# Substitutions in a minibinder against mRNA interferase

The target is an mRNA interferase from Bacilli.

Target sequence: MAIKKDIKRGDIFFADLSPVVGSEQGGQRPVVIVQNNVGNQHSPTVIVAPITAKIAKPKLPTHVGLPAESVDTGIGKDSVILLEQIRTLDKRRLQDKIGTVPAELVVKIDQALFISLGLV

Starting binder: GKLSKEQYSTLAARLLMLFNFTVKYIPEKELIKAYKKYGEEYKKTGDAGLANILGFKEIIDFKKLYKKIKKAMSKKLKKKFKKQMEKILKAVS

The predicted pose of the binder on its target:
Amino acid sequence: MAIKKDIKRGDIFFADLSPVVGSEQGGQRPVVIVQNNVGNQHSPTVIVAPITAKIAKPKLPTHVGLPAESVDTGIGKDSVILLEQIRTLDKRRLQDKIGTVPAELVVKIDQALFISLGLV
Amino acid sequence: GKLSKEQYSTLAARLLMLFNFTVKYIPEKELIKAYKKYGEEYKKTGDAGLANILGFKEIIDFKKLYKKIKKAMSKKLKKKFKKQMEKILKAVS
């Protein structure tokens, strides 16, 4: 029952993004952790970007594609990471870890974050 | 209702991500101390944006950081970022 999980940048978790209502909220969504690992270890919150399969390919410079064949992600569909929709999230809303983004995508995530924040 | 939940989450994430790109210039010991202070403030208010400013104000010169980041922004984003940062810095002052 311990929910204390090792949280690293690039990890993919299911997270409860819904407002709290009754016991049957379908707000479980995949997210990628984009916060630095000192914060991941010591903060009650993390920073996440949502992953969606509603689009199969990037449509904005702040998007990163996550192909269905990417290994170790836990997501078996073509999907897209939405770096323009980053959120601060209480760690208690993190559920199961389902995978990790491939190392080569971390560079693309950093580039999309720089664009989203207006740093380039 | 809970006005500003989405506003807080978006603003706080943007501020924390700006600091996350600068964390490599901060000694880890000081960064841990700042996150502990951030956590204390966050538990009191639920306001991650304010907690970020209060937790990190001793190790980050927000005025100096803002000036460096402003030089790197597009014109449209300079206005939006300036307005958001000014609101937060005013709340801490």

Every structure and outcome here is computed, and none is measured in an experiment.

## The binder's second and fifth helices

Does isoleucine in place of Leu31 weaken or strengthen the binder's predicted grip?

Result: Neither, it is essentially unchanged. Both side chains rest against target Val38 from helix 2, suggesting that either branched hydrocarbon fits. The starting design remains the baseline, the best design so far, on which each trial builds.

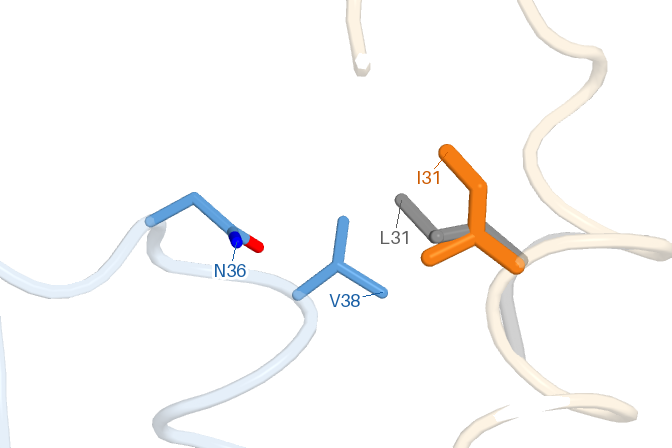
Isoleucine (orange) in place of binder Leu31 (gray), with target Asn36 and Val38 (blue). Each close-up shows one of several predicted models, with close polar atoms joined by dashes; the text counts only contacts that most of the models share.

Does predicted binding survive glutamine in place of Ile32 and asparagine in place of Gly39 intact?

Result: No, it weakens. In the baseline, binder Ile32 lies against target His42, and binder Gly39 grazes target Pro44. The variant cannot be placed reliably, and neither substitution can be blamed alone.

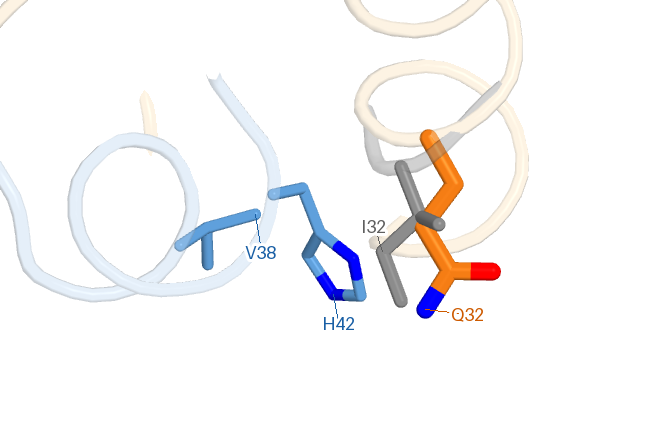
Glutamine in place of binder Ile32, with target Val38 and His42.

True or false: serine in place of Leu77 makes this a weaker predicted binder.

Result: False; its binding barely shifts. Neither residue keeps a steady contact with the target from helix 5, which may explain the tolerance. Elsewhere, binder Phe21 gains contact with target Asp110.

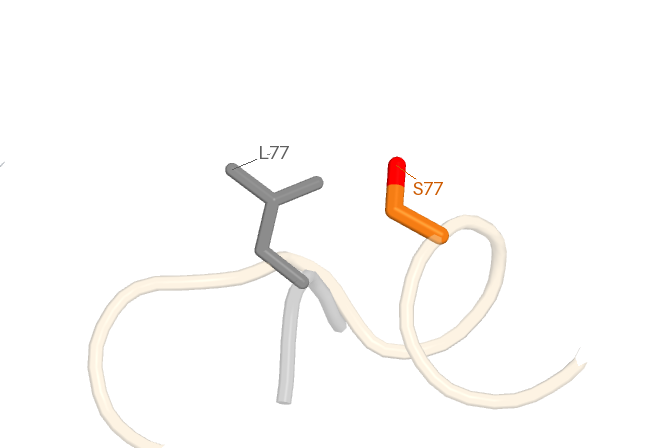
Serine in place of binder Leu77, with the old binder laid onto the new pose.

Does asparagine in place of Tyr42 confer improved recognition of the target?

Result: No, predicted recognition worsens. The binder's tyrosine lies against target Pro44 and Thr45 and hydrogen-bonds to target Asp90. Asparagine is probably too short to do both jobs, though the variant's pose is uncertain.

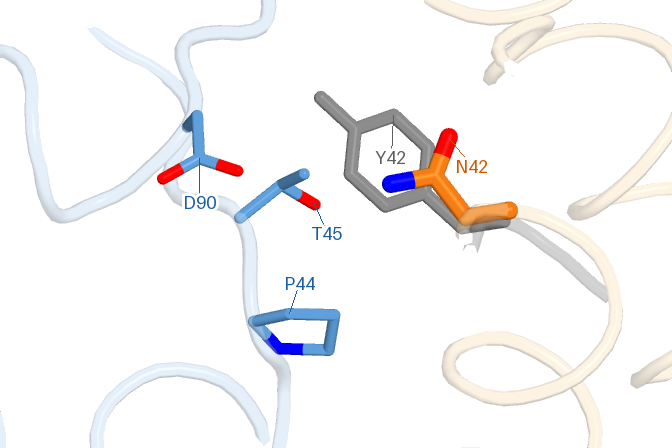
Asparagine in place of binder Tyr42, with target Pro44, Thr45 and Asp90.

Should I expect leucine in place of Ile32 to boost binding?

Result: No, expect no change. Leucine, similarly sized and nonpolar, keeps the contact with target His42. Binder Tyr35 loses touch with that histidine, while binder Phe21 reaches target Asp110.

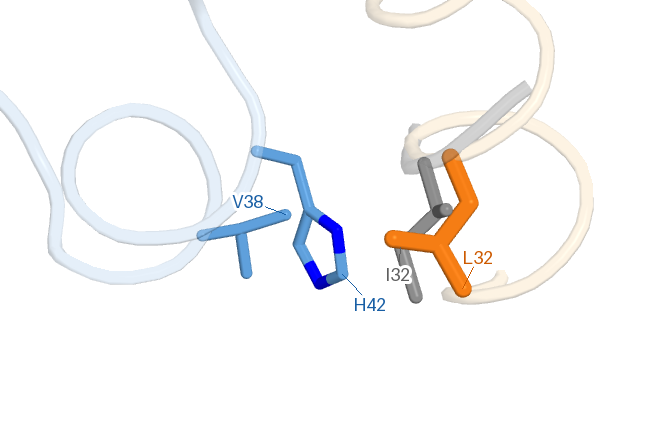
Leucine in place of binder Ile32, with target Val38 and His42.

## The first helix and the surrounding interface

Does asparagine in place of Ser9 render the binder less effective?

Result: No; it is predicted to be about equally effective. Either polar side chain hydrogen-bonds to the backbone of target Thr88. Binder Asn20 loses contact with target Gln35 at no evident cost.

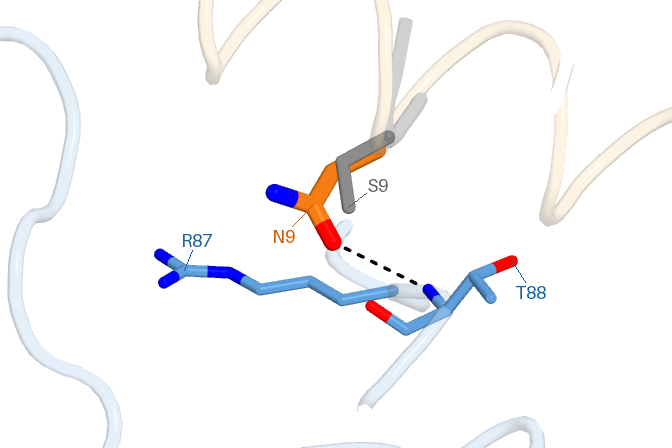
Asparagine in place of binder Ser9, with target Arg87 and Thr88.

Do tryptophan in place of Glu28 and methionine in place of Leu77 weaken or strengthen the predicted grip?

Result: They weaken it greatly. Binder Glu28 sits against target Val38 in the baseline, while binder Leu77 has no steady partner. A bulky tryptophan might crowd that valine, but the variant has no dependable pose, and the two effects cannot be separated.

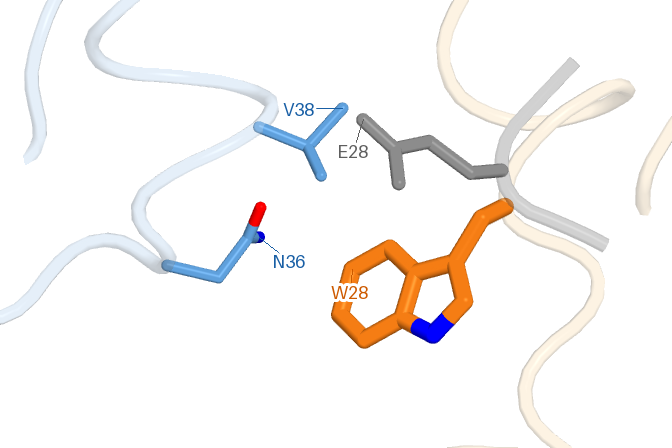
Tryptophan in place of binder Glu28, with target Asn36 and Val38.

Does predicted binding survive glycine in place of Ala12 intact?

Result: Yes, and it improves, making this the new baseline. Both residues only brush target Thr88, so local contacts do not explain the gain. Helix 5 now engages: binder Leu77 meets target Phe114, and binder Lys80 and Phe81 meet target Leu119. This nonpolar packing may outweigh the lost hydrogen bond between binder Ser9 and target Thr88.

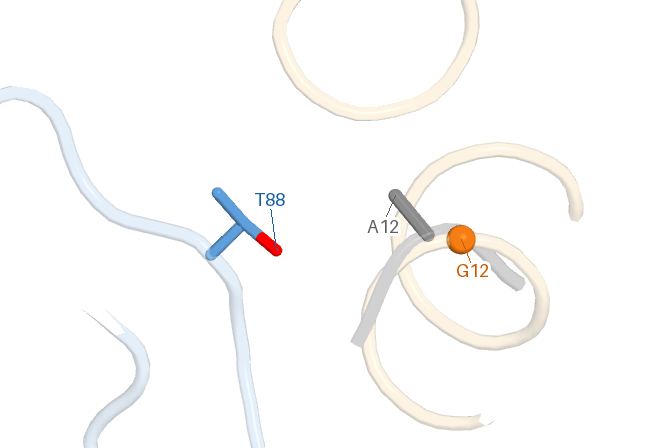
Glycine in place of binder Ala12, with target Thr88.

True or false: phenylalanine in place of Tyr35, with asparagine in place of Tyr42, makes a weaker predicted binder.

Result: True, it becomes much weaker. Binder Tyr35 lies across target Val38, Gly39, His42 and Ser43 and hydrogen-bonds to target Asn36. Phenylalanine lacks its hydroxyl, but the cost is unclear: no reliable pose emerges, and the asparagine substitution is already unfavorable alone.

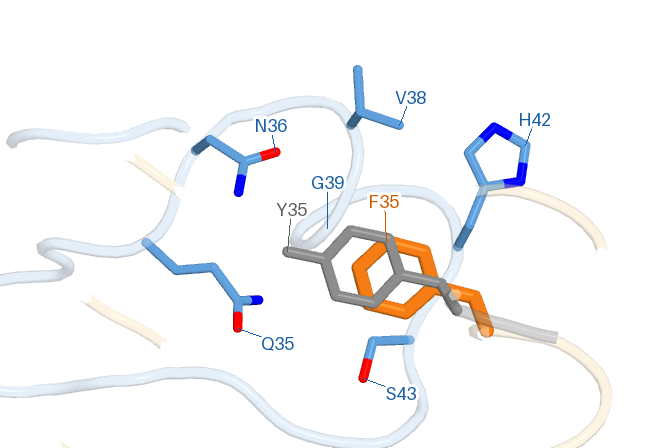
Phenylalanine in place of binder Tyr35, laid onto the earlier pose, with target residues including Asn36, Val38 and His42.

Do lysine in place of Arg14 and asparagine in place of Asp47 confer improved recognition?

Result: No; predicted recognition is unaffected. Lysine keeps arginine's packing against target Leu117 but loses its hydrogen bond to the backbone of target Ser116, suggesting that bond is dispensable. Binder position 47, in a loop, makes no lasting target contact either way.

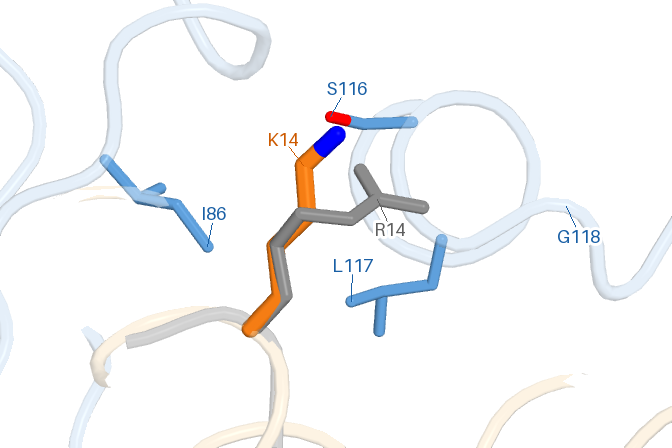
Lysine in place of binder Arg14, with target Ile86, Ser116, Leu117 and Gly118.

Should I expect leucine in place of Arg14 and arginine in place of Tyr42 to boost binding?

Result: No, expect a steep decline. Leucine's side chain cannot hydrogen-bond to target Ser116. Arginine could in principle pair with target Asp90, but it lacks the ring that tyrosine offers target Pro44. Without a trustworthy pose, the cause stays unresolved.

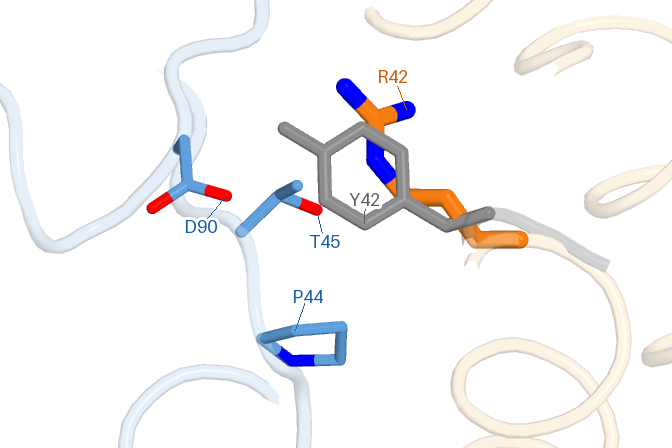
Arginine in place of binder Tyr42, with target Pro44, Thr45 and Asp90.

Does asparagine in place of Leu16 render the binder less effective?

Result: No, it is predicted to be far more effective, and becomes the baseline. Asparagine retains leucine's contact with target Ile47 and adds a hydrogen bond to target Thr88. A small amide appears to suit this partly polar spot better than a hydrocarbon.

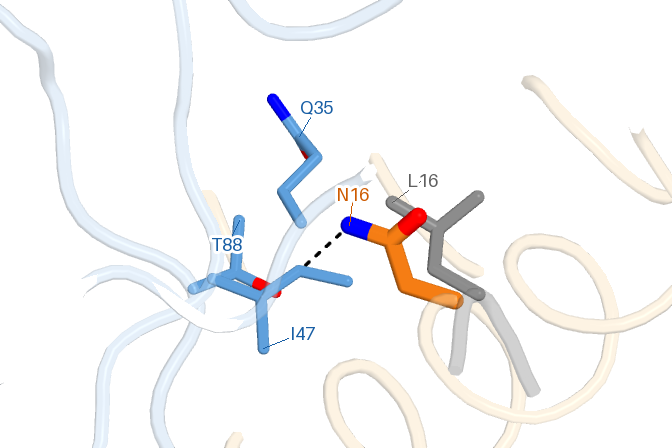
Asparagine in place of binder Leu16, with target Gln35, Ile47 and Thr88.

## Around the target's Thr45, Thr88 and C-terminal end

Do serine in place of Gly1 and isoleucine in place of Tyr38 weaken or strengthen the predicted grip?

Result: They strengthen it greatly, and both enter the baseline. Binder position 1 has no steady target contact before or after. Binder Tyr38 presses on target Pro44 and Thr45 and hydrogen-bonds to the latter, whereas isoleucine only skims them.

Binder Ser9 gains hydrogen bonds with target Thr88, including a backbone-to-backbone link. Meanwhile binder Asn16 loses its bond to that threonine, and binder Met17 and Asn20 lose touch with target Leu113 and Gln35, respectively. The smaller isoleucine may let the binder settle differently, but neither substitution is tested alone.

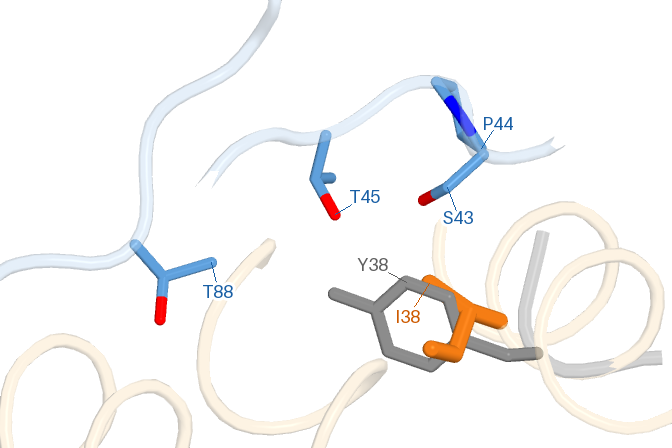
Isoleucine in place of binder Tyr38, with target Ser43, Pro44, Thr45 and Thr88.

Does predicted binding survive methionine in place of Tyr42 intact?

Result: No, it weakens. Methionine touches target Thr45 and Asp90, but gives up the packing against target Pro44 and the hydrogen bond to the aspartate. Other contacts shift too, yet this and the asparagine result suggest that the site prefers a ring bearing a hydroxyl.

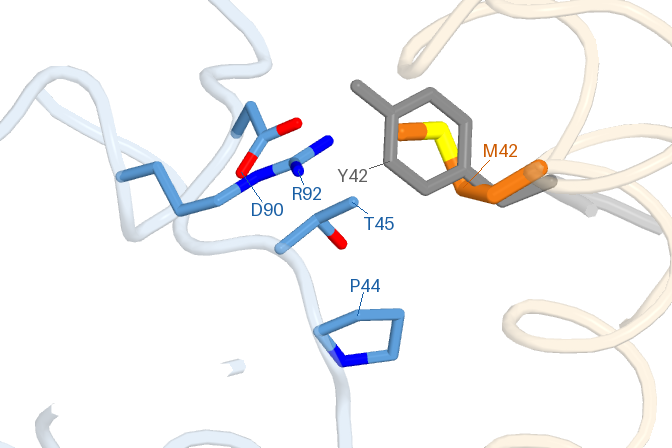
Methionine in place of binder Tyr42, with target Pro44, Thr45, Asp90 and Arg92.

True or false: histidine in place of Arg14, with glutamine in place of Ile32, makes a weaker predicted binder.

Result: True, it becomes far weaker. Histidine contacts target Ile86 and Leu117 without bonding to target Ser116, although the lysine variant loses that bond harmlessly. Glutamine still meets target His42, and binder Phe21 loses target Leu119. Both trials containing this glutamine fare worse, so its polarity is a suspect, though never isolated.

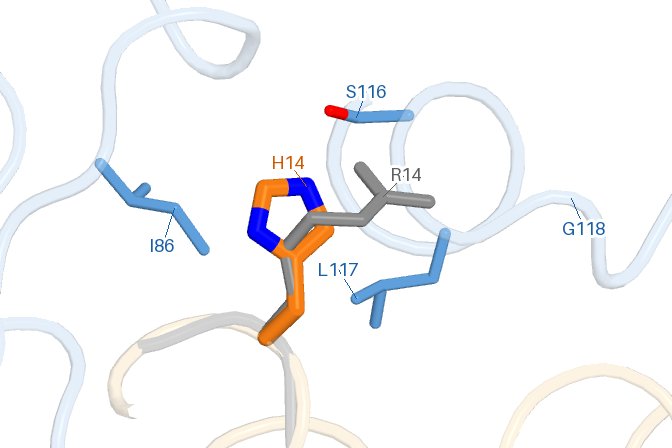
Histidine in place of binder Arg14, with target Ile86, Ser116, Leu117 and Gly118.

Does aspartate in place of Gly49 confer improved recognition?

Result: No, predicted recognition worsens sharply. The glycine, in helix 3, scarcely reaches target Thr88. Aspartate hydrogen-bonds to it, but the pose shifts, and binder Ser9 trades its bonds with that threonine for bonds to the backbone of target Glu84 and Ile86. The added side chain seems to displace a more favorable arrangement.

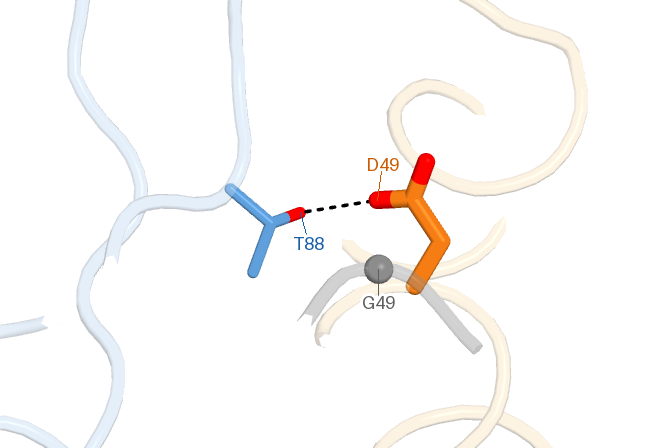
Aspartate in place of binder Gly49, with target Thr88.

Should I expect methionine in place of Glu28 and phenylalanine in place of Lys80 to boost binding?

Result: No, expect a large decline. Methionine keeps the contact with target Val38. Binder Lys80 lies along target Leu119 and Val120 and hydrogen-bonds to the latter's backbone; phenylalanine instead meets target Leu117, Gly118 and Leu119 without that bond. Binder Leu18, Phe21 and Leu77 also lose some packing nearby. Disruption of this patch is plausible, but either substitution could be responsible.

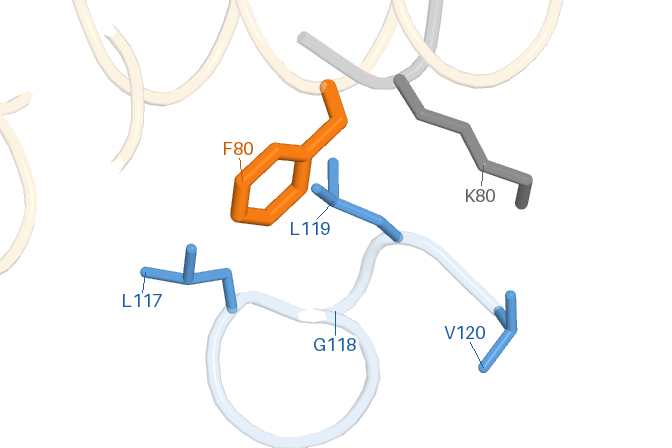
Phenylalanine in place of binder Lys80, with target Leu117, Gly118, Leu119 and Val120.

## The whole interface

The best design carries serine in place of Gly1, glycine in place of Ala12, asparagine in place of Leu16 and isoleucine in place of Tyr38. Its interface is confidently modelled, and its predicted binding is far better than the starting binder's.

Final binder: SKLSKEQYSTLGARLNMLFNFTVKYIPEKELIKAYKKIGEEYKKTGDAGLANILGFKEIIDFKKLYKKIKKAMSKKLKKKFKKQMEKILKAVS

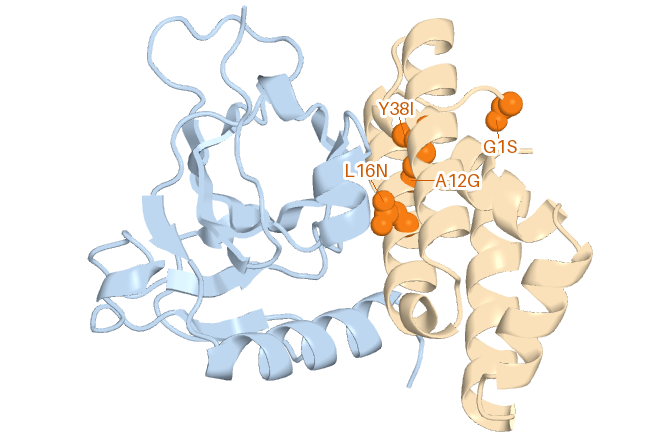
The final complex, with the target pale blue, the binder pale orange and side chains that differ from the start as orange spheres.

On helix 1, the predictions favor small polar residues beside a nonpolar core. Binder Ser9 hydrogen-bonds to target Thr88, and binder Asn16 now bonds to target Gln35, with glycine preferred to alanine at position 12. Binder Ala13, Met17, Leu18 and Phe21, never varied here, cover a surface that includes target Ile47, Ile86, Phe114, Leu117 and Leu119.

On helix 2, they favor keeping binder Tyr42 against target Pro44 and Asp90. With less certainty, they favor binder Tyr35 beside target Asn36, isoleucine or leucine at 32, and isoleucine at 38. On helix 5, the favored design holds the target's C-terminal end with nonpolar Leu77 and the long, hydrogen-bonding Lys80.

The predictions disfavor asparagine or methionine in place of binder Tyr42, and aspartate in place of Gly49. Paired substitutions also counsel caution with leucine or histidine at binder position 14, large nonpolar residues at 28, glutamine at 32 and phenylalanine at 80.